# Mutations in a minibinder modelled against a MarR family regulator

A loop histidine flanked by two methionines marks one part of the site studied here, which otherwise combines helical leucines with polar side chains. The target was a DNA-binding MarR family transcriptional regulator from Burkholderiaceae, and the binder was a helical protein of 77 residues.

Target sequence: MTHAENVSDLVILGNLVQEFVNHVSHTQGKTLAALTDASVTLQQVLLLRRLASSSESTPSALAEQMHMSLPAVSQMVERLFQLDLVSRIDSPDDRRKKQLSVTRHGRALLRRIAEARTADYAAGIASLSPGVRTALARVLEDALKEL

Starting binder: SDLDKVKSIAKGMIAREMDPSVGKKLLEDIIENTDDPIVRELAKQIKAFINTNADDDEDSQKRLIYWLRIFYFWFLN

Predicted complex (target, then binder):
Amino acid sequence: MTHAENVSDLVILGNLVQEFVNHVSHTQGKTLAALTDASVTLQQVLLLRRLASSSESTPSALAEQMHMSLPAVSQMVERLFQLDLVSRIDSPDDRRKKQLSVTRHGRALLRRIAEARTADYAAGIASLSPGVRTALARVLEDALKEL
Amino acid sequence: SDLDKVKSIAKGMIAREMDPSVGKKLLEDIIENTDDPIVRELAKQIKAFINTNADDDEDSQKRLIYWLRIFYFWFLN
């Protein structure tokens, strides 16, 4: 395959990926409904998800990681406390030092959001034939191993 | 449609073609007047990003655009 053909193939594939993602992502009604029902914003859910995946996070680190100001993170964390989605627990290293933890209610919310988002993606691919869906899953699994 | 208006407002702010204060007022009008509860919630979510990044400095505008792009990808593409 020549250099010109390799570049053309990558551009073609890039366009196909973009068109596919746009198609399957346009039905996000269940995800939005789940946010509305829980009275949370996308930022709050993504902050909560980051806390659930990390054992140690400071407000300053969260502000940097989330592209948010420190006051905005502090306000958002306080809202999550009010909703009983996060709590403060003792650090294993120092019982006087507190760290943020996601509550059982917070983890349940994250599961509902993830399920809603999966359902919205499933709706987006529902018109694909079973054979195409099986082949796509196999290729995506292989591709994700290389990335 | 009201959804197209919300999309256009978000795109304008992302491109720095619309001032966030103008975008906020347009979204408030949509929130008050739309018959579509999905559109209303989308507009409310974008308004919240504007409110948390209201300062008139470059860092606040960069943060707003960052979150508008994520929100657009999730809900408006």
């Amino acid at each position: 395959m020549t250099h010109a053909e390799n570049v053309s193939d990558l551009v073609i594939l890039g366009n196909l990926v973009q068109e596919f993602v746009n198609h399957v992502s346009h039905t996000q009604g269940k995800t939005l409904a789940a946010l509305t029902d829980a009275s949370v914003t996308l930022q709050q859910v993504l902050l909560l998800r980051r806390l659930a995946s990390s054992s140690e996070s400071t407000p300053s680190a969260l502000a940097e990681q989330m592209h948010m100001s420190l006051p905005a993170v502090s306000q958002m964390v306080e809202r999550l406390f009010q909703l009983d989605l996060v709590s403060r627990i003792d650090s294993p290293d120092d019982r006087r030092k507190k760290q943020l933890s996601v509550t059982r209610h917070g983890r349940a919310l994250l599961r509902r959001i993830a399920e809603a988002r999966t359902a919205d993606y499933a709706a987006g691919i529902a018109s694909l034939s079973p054979g195409v869906r099986t082949a796509l899953a196999r290729v995506l699994e292989d591709a994700l191993k290389e990335l | 449609s009201d959804l197209d208006k919300v999309k256009s407002i978000a795109k304008g702010m992302i491109a720095r073609e619309m001032d966030p204060s103008v975008g906020k007022k347009l979204l408030e009008d949509i929130i008050e007047n739309t018959d579509d509860p999905i559109v209303r919630e989308l507009a409310k979510q974008i308004k919240a990003f504007i409110n948390t990044n209201a300062d008139d400095d470059e860092d606040s505008q960069k943060r707003l655009i960052y979150w508008l792009r994520i929100f657009y990808f999730w809900f408006l593409n």

All structures and effects came from comparing computed models of the complex, and none was measured. Each mutant was built from, and judged against, the best design so far, called the incumbent. Mutations always refer to the binder.

## 1. Y66A

Y66A made the design less likely to bind, by the model. Tyr66, on binder helix 4, had rested against the target's loop residue His67, whereas alanine made no stable contact. A new backbone hydrogen bond from binder Asn77 to target His26 apparently did not compensate for the missing ring.

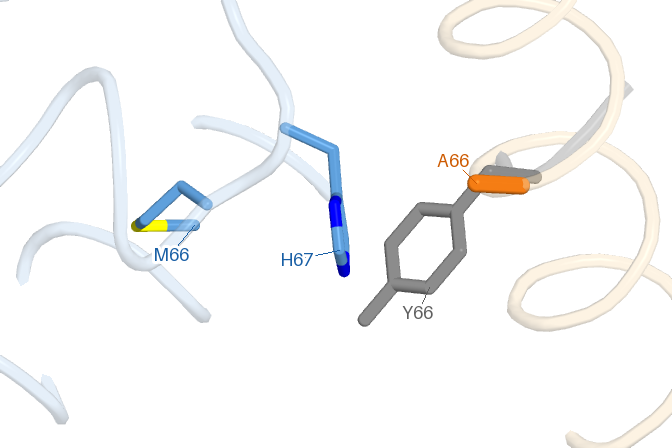
Y66A beside target Met66 and His67, with the old side chain gray, the new one orange and target residues blue. Here and below, any dashes link polar atoms that lie close in one sampled model; the discussion ignores those that don't recur across predictions.

## 2. L42F

With L42F, predicted binding became far less likely. Binder Leu42, on helix 3, had lain against target Leu32, but the mutant could not be placed reliably on the target. Phenylalanine is also hydrophobic, so the position may depend on leucine's particular size and shape.

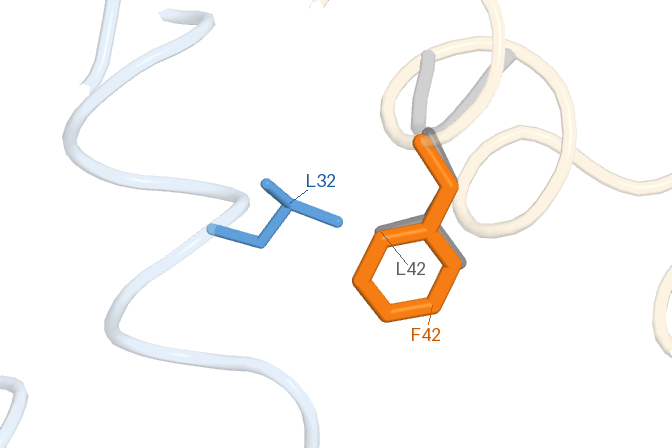
L42F with target Leu32.

## 3. R63H

The model rated R63H more likely to bind, and it became the incumbent. On helix 4, histidine retained arginine's contacts with target His67 and Met68 but no longer reached Ser69. Binder Phe75 also lost contact with target Leu42. These losses do not explain the gain, although a shorter, largely uncharged side chain may suit this loop.

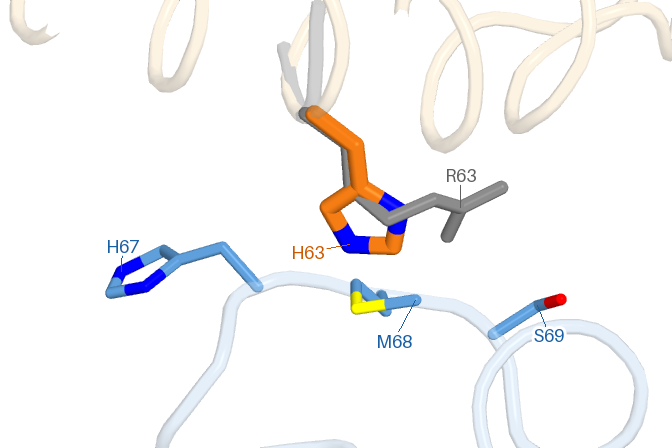
R63H with target His67, Met68 and Ser69.

## 4. I70T

I70T left the modelled likelihood of binding about the same and was not retained. This helix 4 isoleucine had only grazed target Leu42; threonine grazed both Leu42 and Leu46, while binder Phe75 regained target Leu42. Such marginal contact probably explains why a polar group was tolerated.

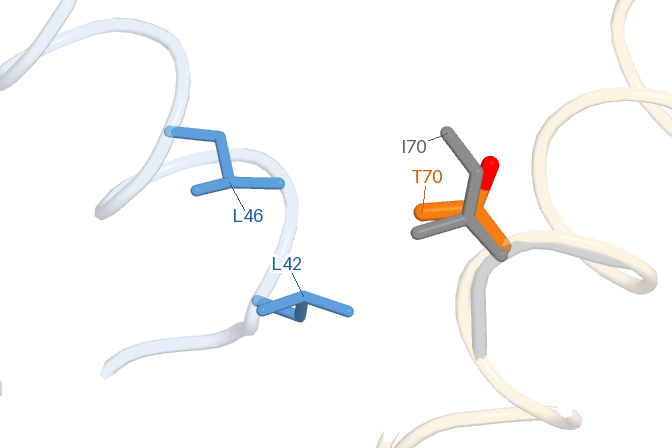
I70T with target Leu42 and Leu46.

## 5. Y66H+F75G

Y66H+F75G was far less likely to bind in the model. Binder His66 still met target His67. However, Phe75 on helix 4 had covered target Thr31, Leu32 and Leu35, and glycine merely brushed His26. Binder Trp74 also lost target Leu46 and Arg117, while binder Ile38 and Phe73 picked up target Gly29 and Gln18, respectively. Uncovering the hydrophobic patch was the likelier cause, though neither mutation was tested alone.

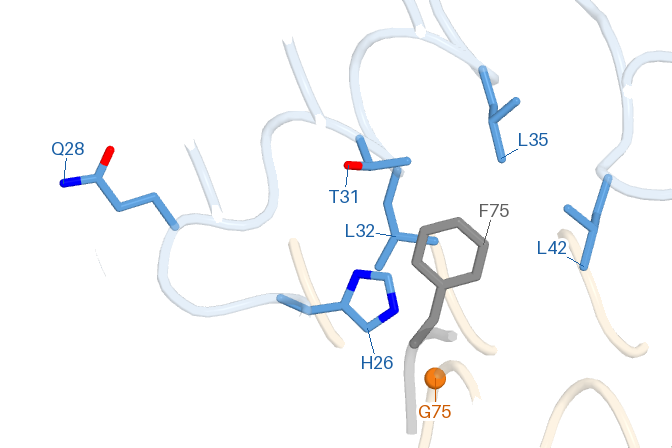
F75G with target His26, Gln28, Thr31, Leu32, Leu35 and Leu42.

## 6. A10V

A10V raised the predicted likelihood of binding and was carried forward. Neither residue at this helix 1 position made lasting contact with the target, so the interface offered no explanation. An effect on the binder's internal packing is possible.

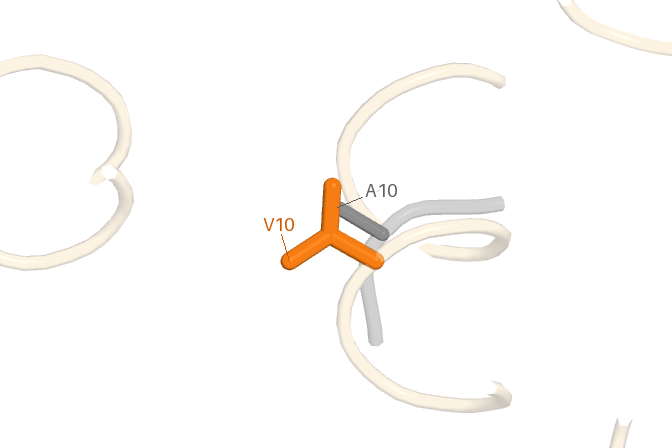
A10V, with no target residue near enough to draw.

## 7. E41A+F73G

By the model, E41A+F73G was more likely to bind, and it replaced the incumbent. On helix 3, alanine kept glutamate's contact with target Leu32 and gave up Thr36. On helix 4, glycine abandoned phenylalanine's contact with target Val21. Removing a charge beside a leucine may have helped, but the two contributions could not be separated.

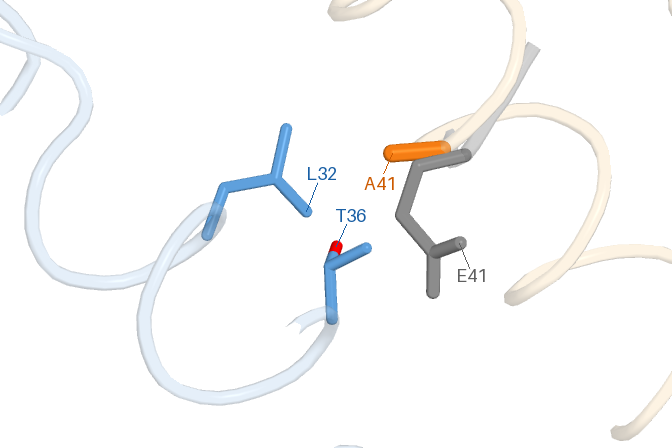
E41A with target Leu32 and Thr36.

## 8. I38A+A48S+T52E+W74F

The combination I38A+A48S+T52E+W74F proved less likely to bind in the prediction. The helix 3 positions remained peripheral: 38 near target Leu32, 48 near Thr41, and 52 near Gln43, Ala72 and Met76, having lost a faint contact with Met68. The clearest change was on helix 4, where Trp74 had spanned target Thr31, Leu42, Leu46 and Arg117, and phenylalanine reached only Leu42 and Arg117. The smaller ring plausibly filled this space less well, though the other mutations may have contributed.

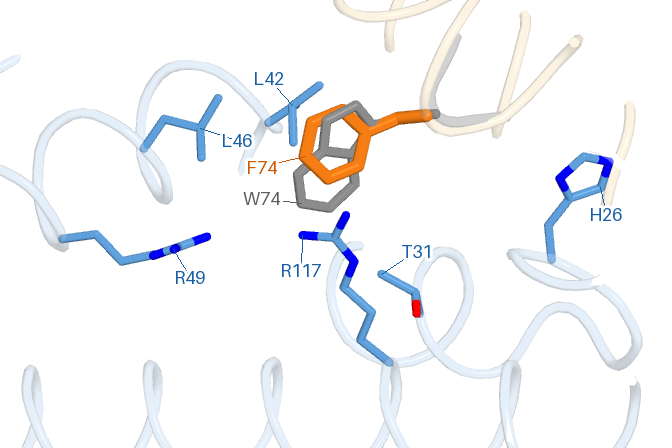
W74F with target His26, Thr31, Leu42, Leu46, Arg49 and Arg117.

## 9. W67T

Binding was predicted to be less likely after W67T. Trp67, on helix 4, had nestled against target Gln43, Leu46 and Met66 and hydrogen-bonded to the backbone of Met66 and His67. Threonine retained only the Gln43 contact, despite gains elsewhere between binder Thr52 and target Met76, and binder Phe71 and target Leu42. The position appeared to need the indole's combination of a broad nonpolar face and a hydrogen-bond donor.

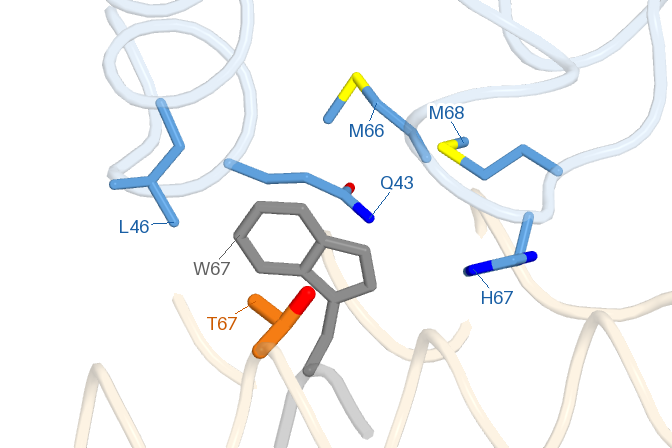
W67T with target Gln43, Leu46, Met66, His67 and Met68.

## 10. I38R+I46V+F49I+N53H

I38R+I46V+F49I+N53H came out more likely to bind, by the model, and all four mutations were kept. On helix 3, position 38 still only skimmed target Leu32, position 46 stayed off the interface, and Ile49 preserved phenylalanine's contact with target Gln43. In the following loop, Asn53 had scarcely reached Gln43, whereas histidine hydrogen-bonded to it and leaned on target Met68.

Binder Thr52 now also contacted and hydrogen-bonded to Gln43, and binder Phe71 engaged target Leu42. Giving the glutamine's amide polar partners was a plausible source of the gain, but no mutation could be credited individually.

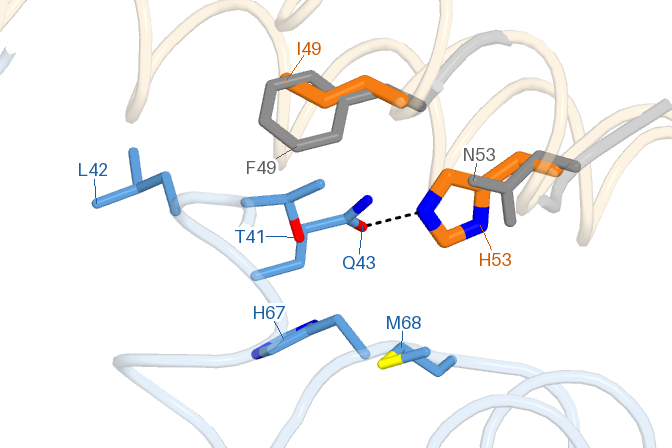
N53H and F49I with target Thr41, Leu42, Gln43, His67 and Met68.

## 11. R38I+A48N

R38I+A48N was about as likely to bind as the incumbent in the model, and was set aside. Restored Ile38 remained at the fringe of target Leu32, suggesting that arginine had not driven the preceding gain. Also on helix 3, Asn48 settled against target Thr41, where alanine had only glanced off Thr41 and Gln43, without evident benefit.

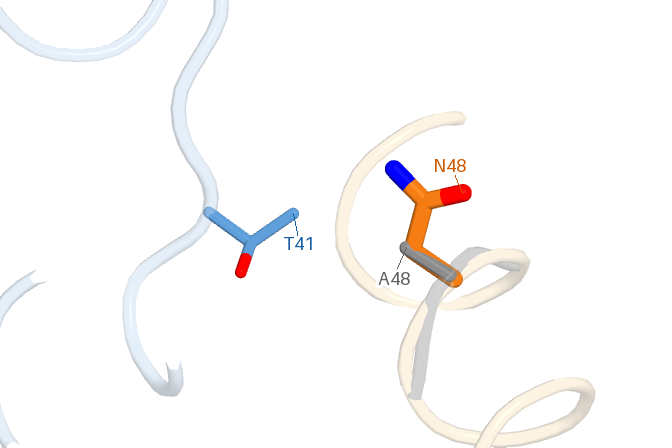
A48N with target Thr41.

## 12. H63Q

H63Q made no appreciable difference to predicted binding, so histidine stayed. Glutamine met the same target residues, His67 and Met68, and binder Trp67 added a contact with Met68. Both side chains are polar and shorter than arginine, consistent with a preference for moderate size and little charge.

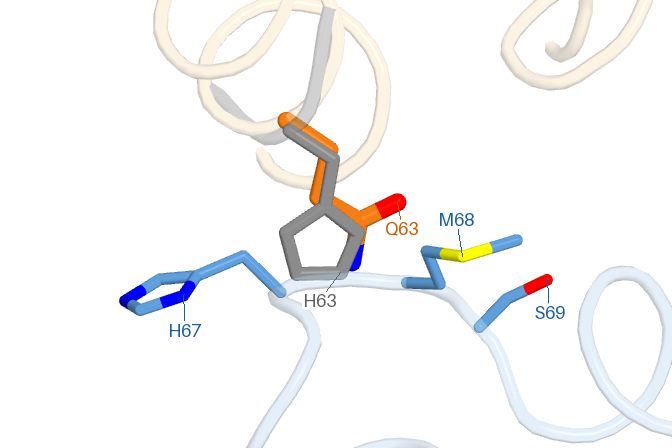
H63Q with target His67, Met68 and Ser69.

## 13. S8A

The model found S8A neither more nor less likely to bind, and the incumbent stood. Neither serine nor alanine at this helix 1 position engaged the target consistently, so removing the hydroxyl probably mattered little.

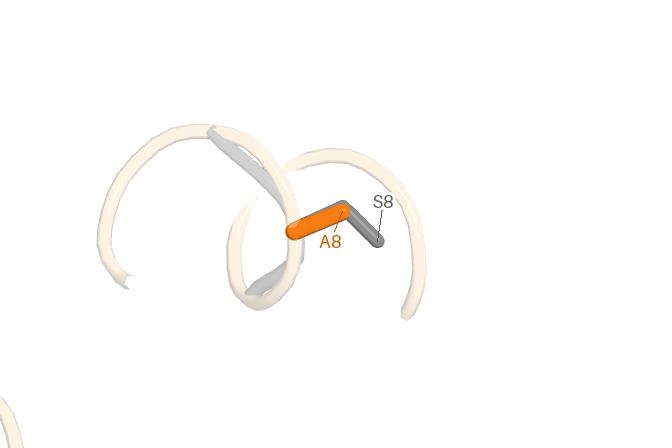
S8A, with no target residue within drawing range.

## 14. R38H

After R38H, the computed prospect of binding was essentially unchanged, and arginine was kept. Histidine sat more firmly against target Leu32 than arginine had. As with Asn48, closer contact at a peripheral helix 3 position brought no clear advantage.

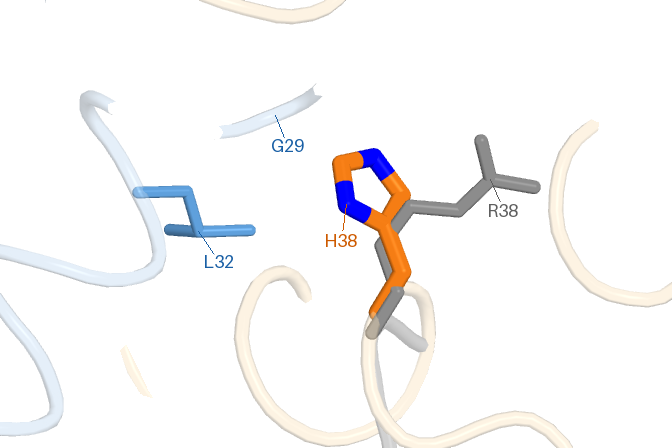
R38H with target Gly29 and Leu32.

## 15. L42N+Y66E+F71M+W74V

L42N+Y66E+F71M+W74V was judged far less likely to bind by the model. No dependable pose emerged, so the new contacts could not be assessed. In the incumbent, binder Leu42 had met target Leu32, Tyr66 had met His67, and Phe71 had met target Leu42. Binder Trp74 had covered target Thr31, Leu42, Leu46 and Arg117, with a backbone hydrogen bond to Ser25. Removing so much aromatic and nonpolar surface probably undermined the interface, although the blame could not be apportioned.

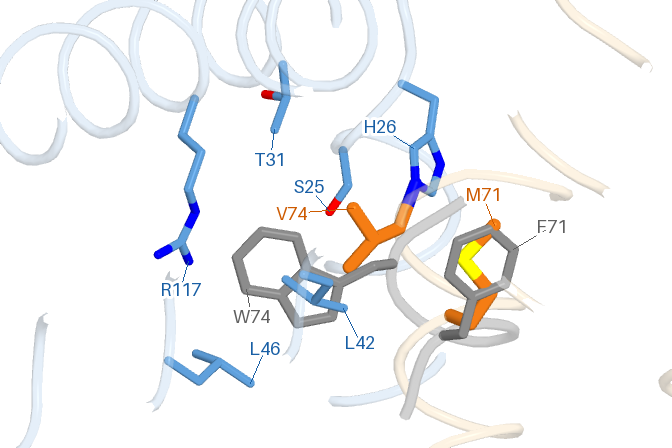
W74V and F71M with target Ser25, His26, Thr31, Leu42, Leu46 and Arg117.

## 16. H63L+W67I

For H63L+W67I, the model indicated that binding was much less likely. Binder Leu63 preserved the contacts with target His67 and Met68. Ile67 kept only target Gln43, losing Leu46, Met66 and the hydrogen bond to the Met66 backbone. Binder Ile70 moved onto target Leu46 while Trp74 lost it. The resemblance to W67T suggested that hydrophobicity alone could not replace the indole, though H63L may have added to the damage.

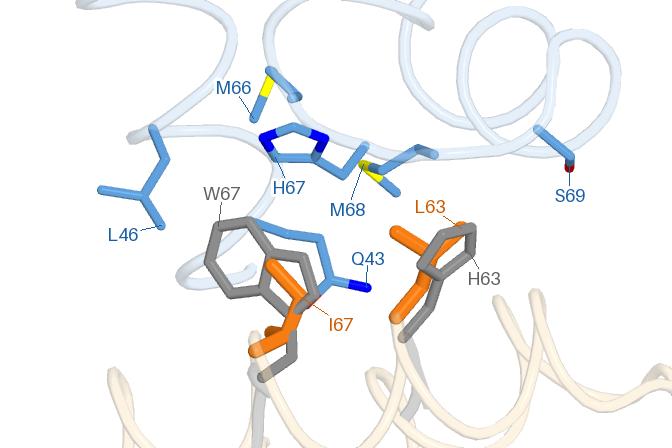
W67I and H63L with target Gln43, Leu46, Met66, His67, Met68 and Ser69.

## 17. N77S

N77S left the design roughly as likely to bind, by the model, and was not adopted. At the binder's C-terminus, serine retained asparagine's contact with target Asn22 and its main-chain hydrogen bond to His26. An added hydrogen bond to the Asn22 backbone gave no clear return, perhaps because chain ends tend to be mobile.

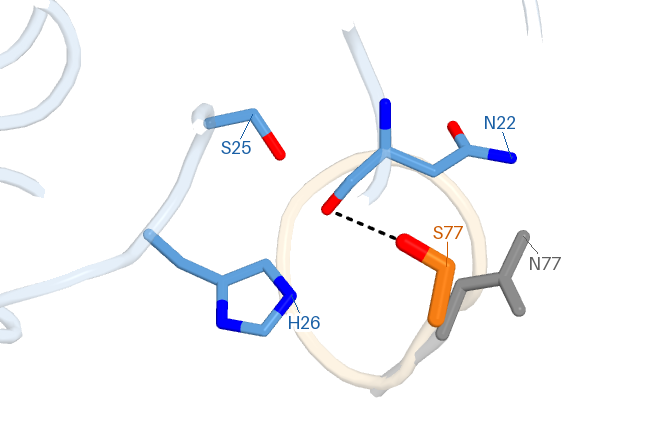
N77S with target Asn22, Ser25 and His26.

## The final design and what the target favors

The best design was mutant 10, which carried A10V, I38R, E41A, I46V, F49I, N53H, R63H and F73G. Its interface was modelled with confidence, and it was predicted to be far more likely to bind than the starting design.

Final binder: SDLDKVKSIVKGMIAREMDPSVGKKLLEDIIENTDDPRVRALAKQVKAIINTHADDDEDSQKHLIYWLRIFYGWFLN

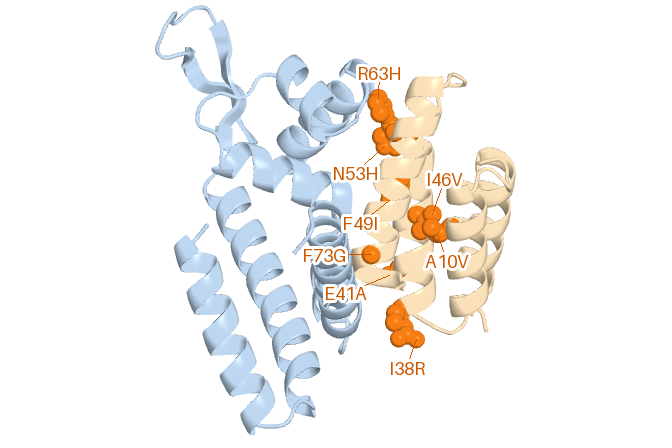
The final complex, with the target pale blue, the binder pale orange and side chains that differ from the start as orange spheres.

The predictions favored an aromatic face on binder helix 4. Trp67 supplied bulk and a hydrogen bond at target Met66, and Tyr66 supplied a ring against target His67. Trp74 and Phe75 covered the patch formed by target Thr31, Leu32, Leu35, Leu42 and Leu46, with Phe71 alongside, although evidence for these three came only from combined mutations. On helix 3, leucine was preferred at binder position 42, against target Leu32.

Around this core, the models favored histidine or glutamine over arginine at binder position 63. The best design also paired binder Thr52 and His53 with target Gln43, and bonded binder Gln45 to the backbone of target Val40 and Leu42, a role no mutation tested. Binder positions 8, 38, 48, 70 and 77 appeared tolerant. The changes to avoid, by these predictions, were shrinking the core aromatics, enlarging binder Leu42, and replacing Trp67 with a small branched side chain, whether polar or hydrophobic.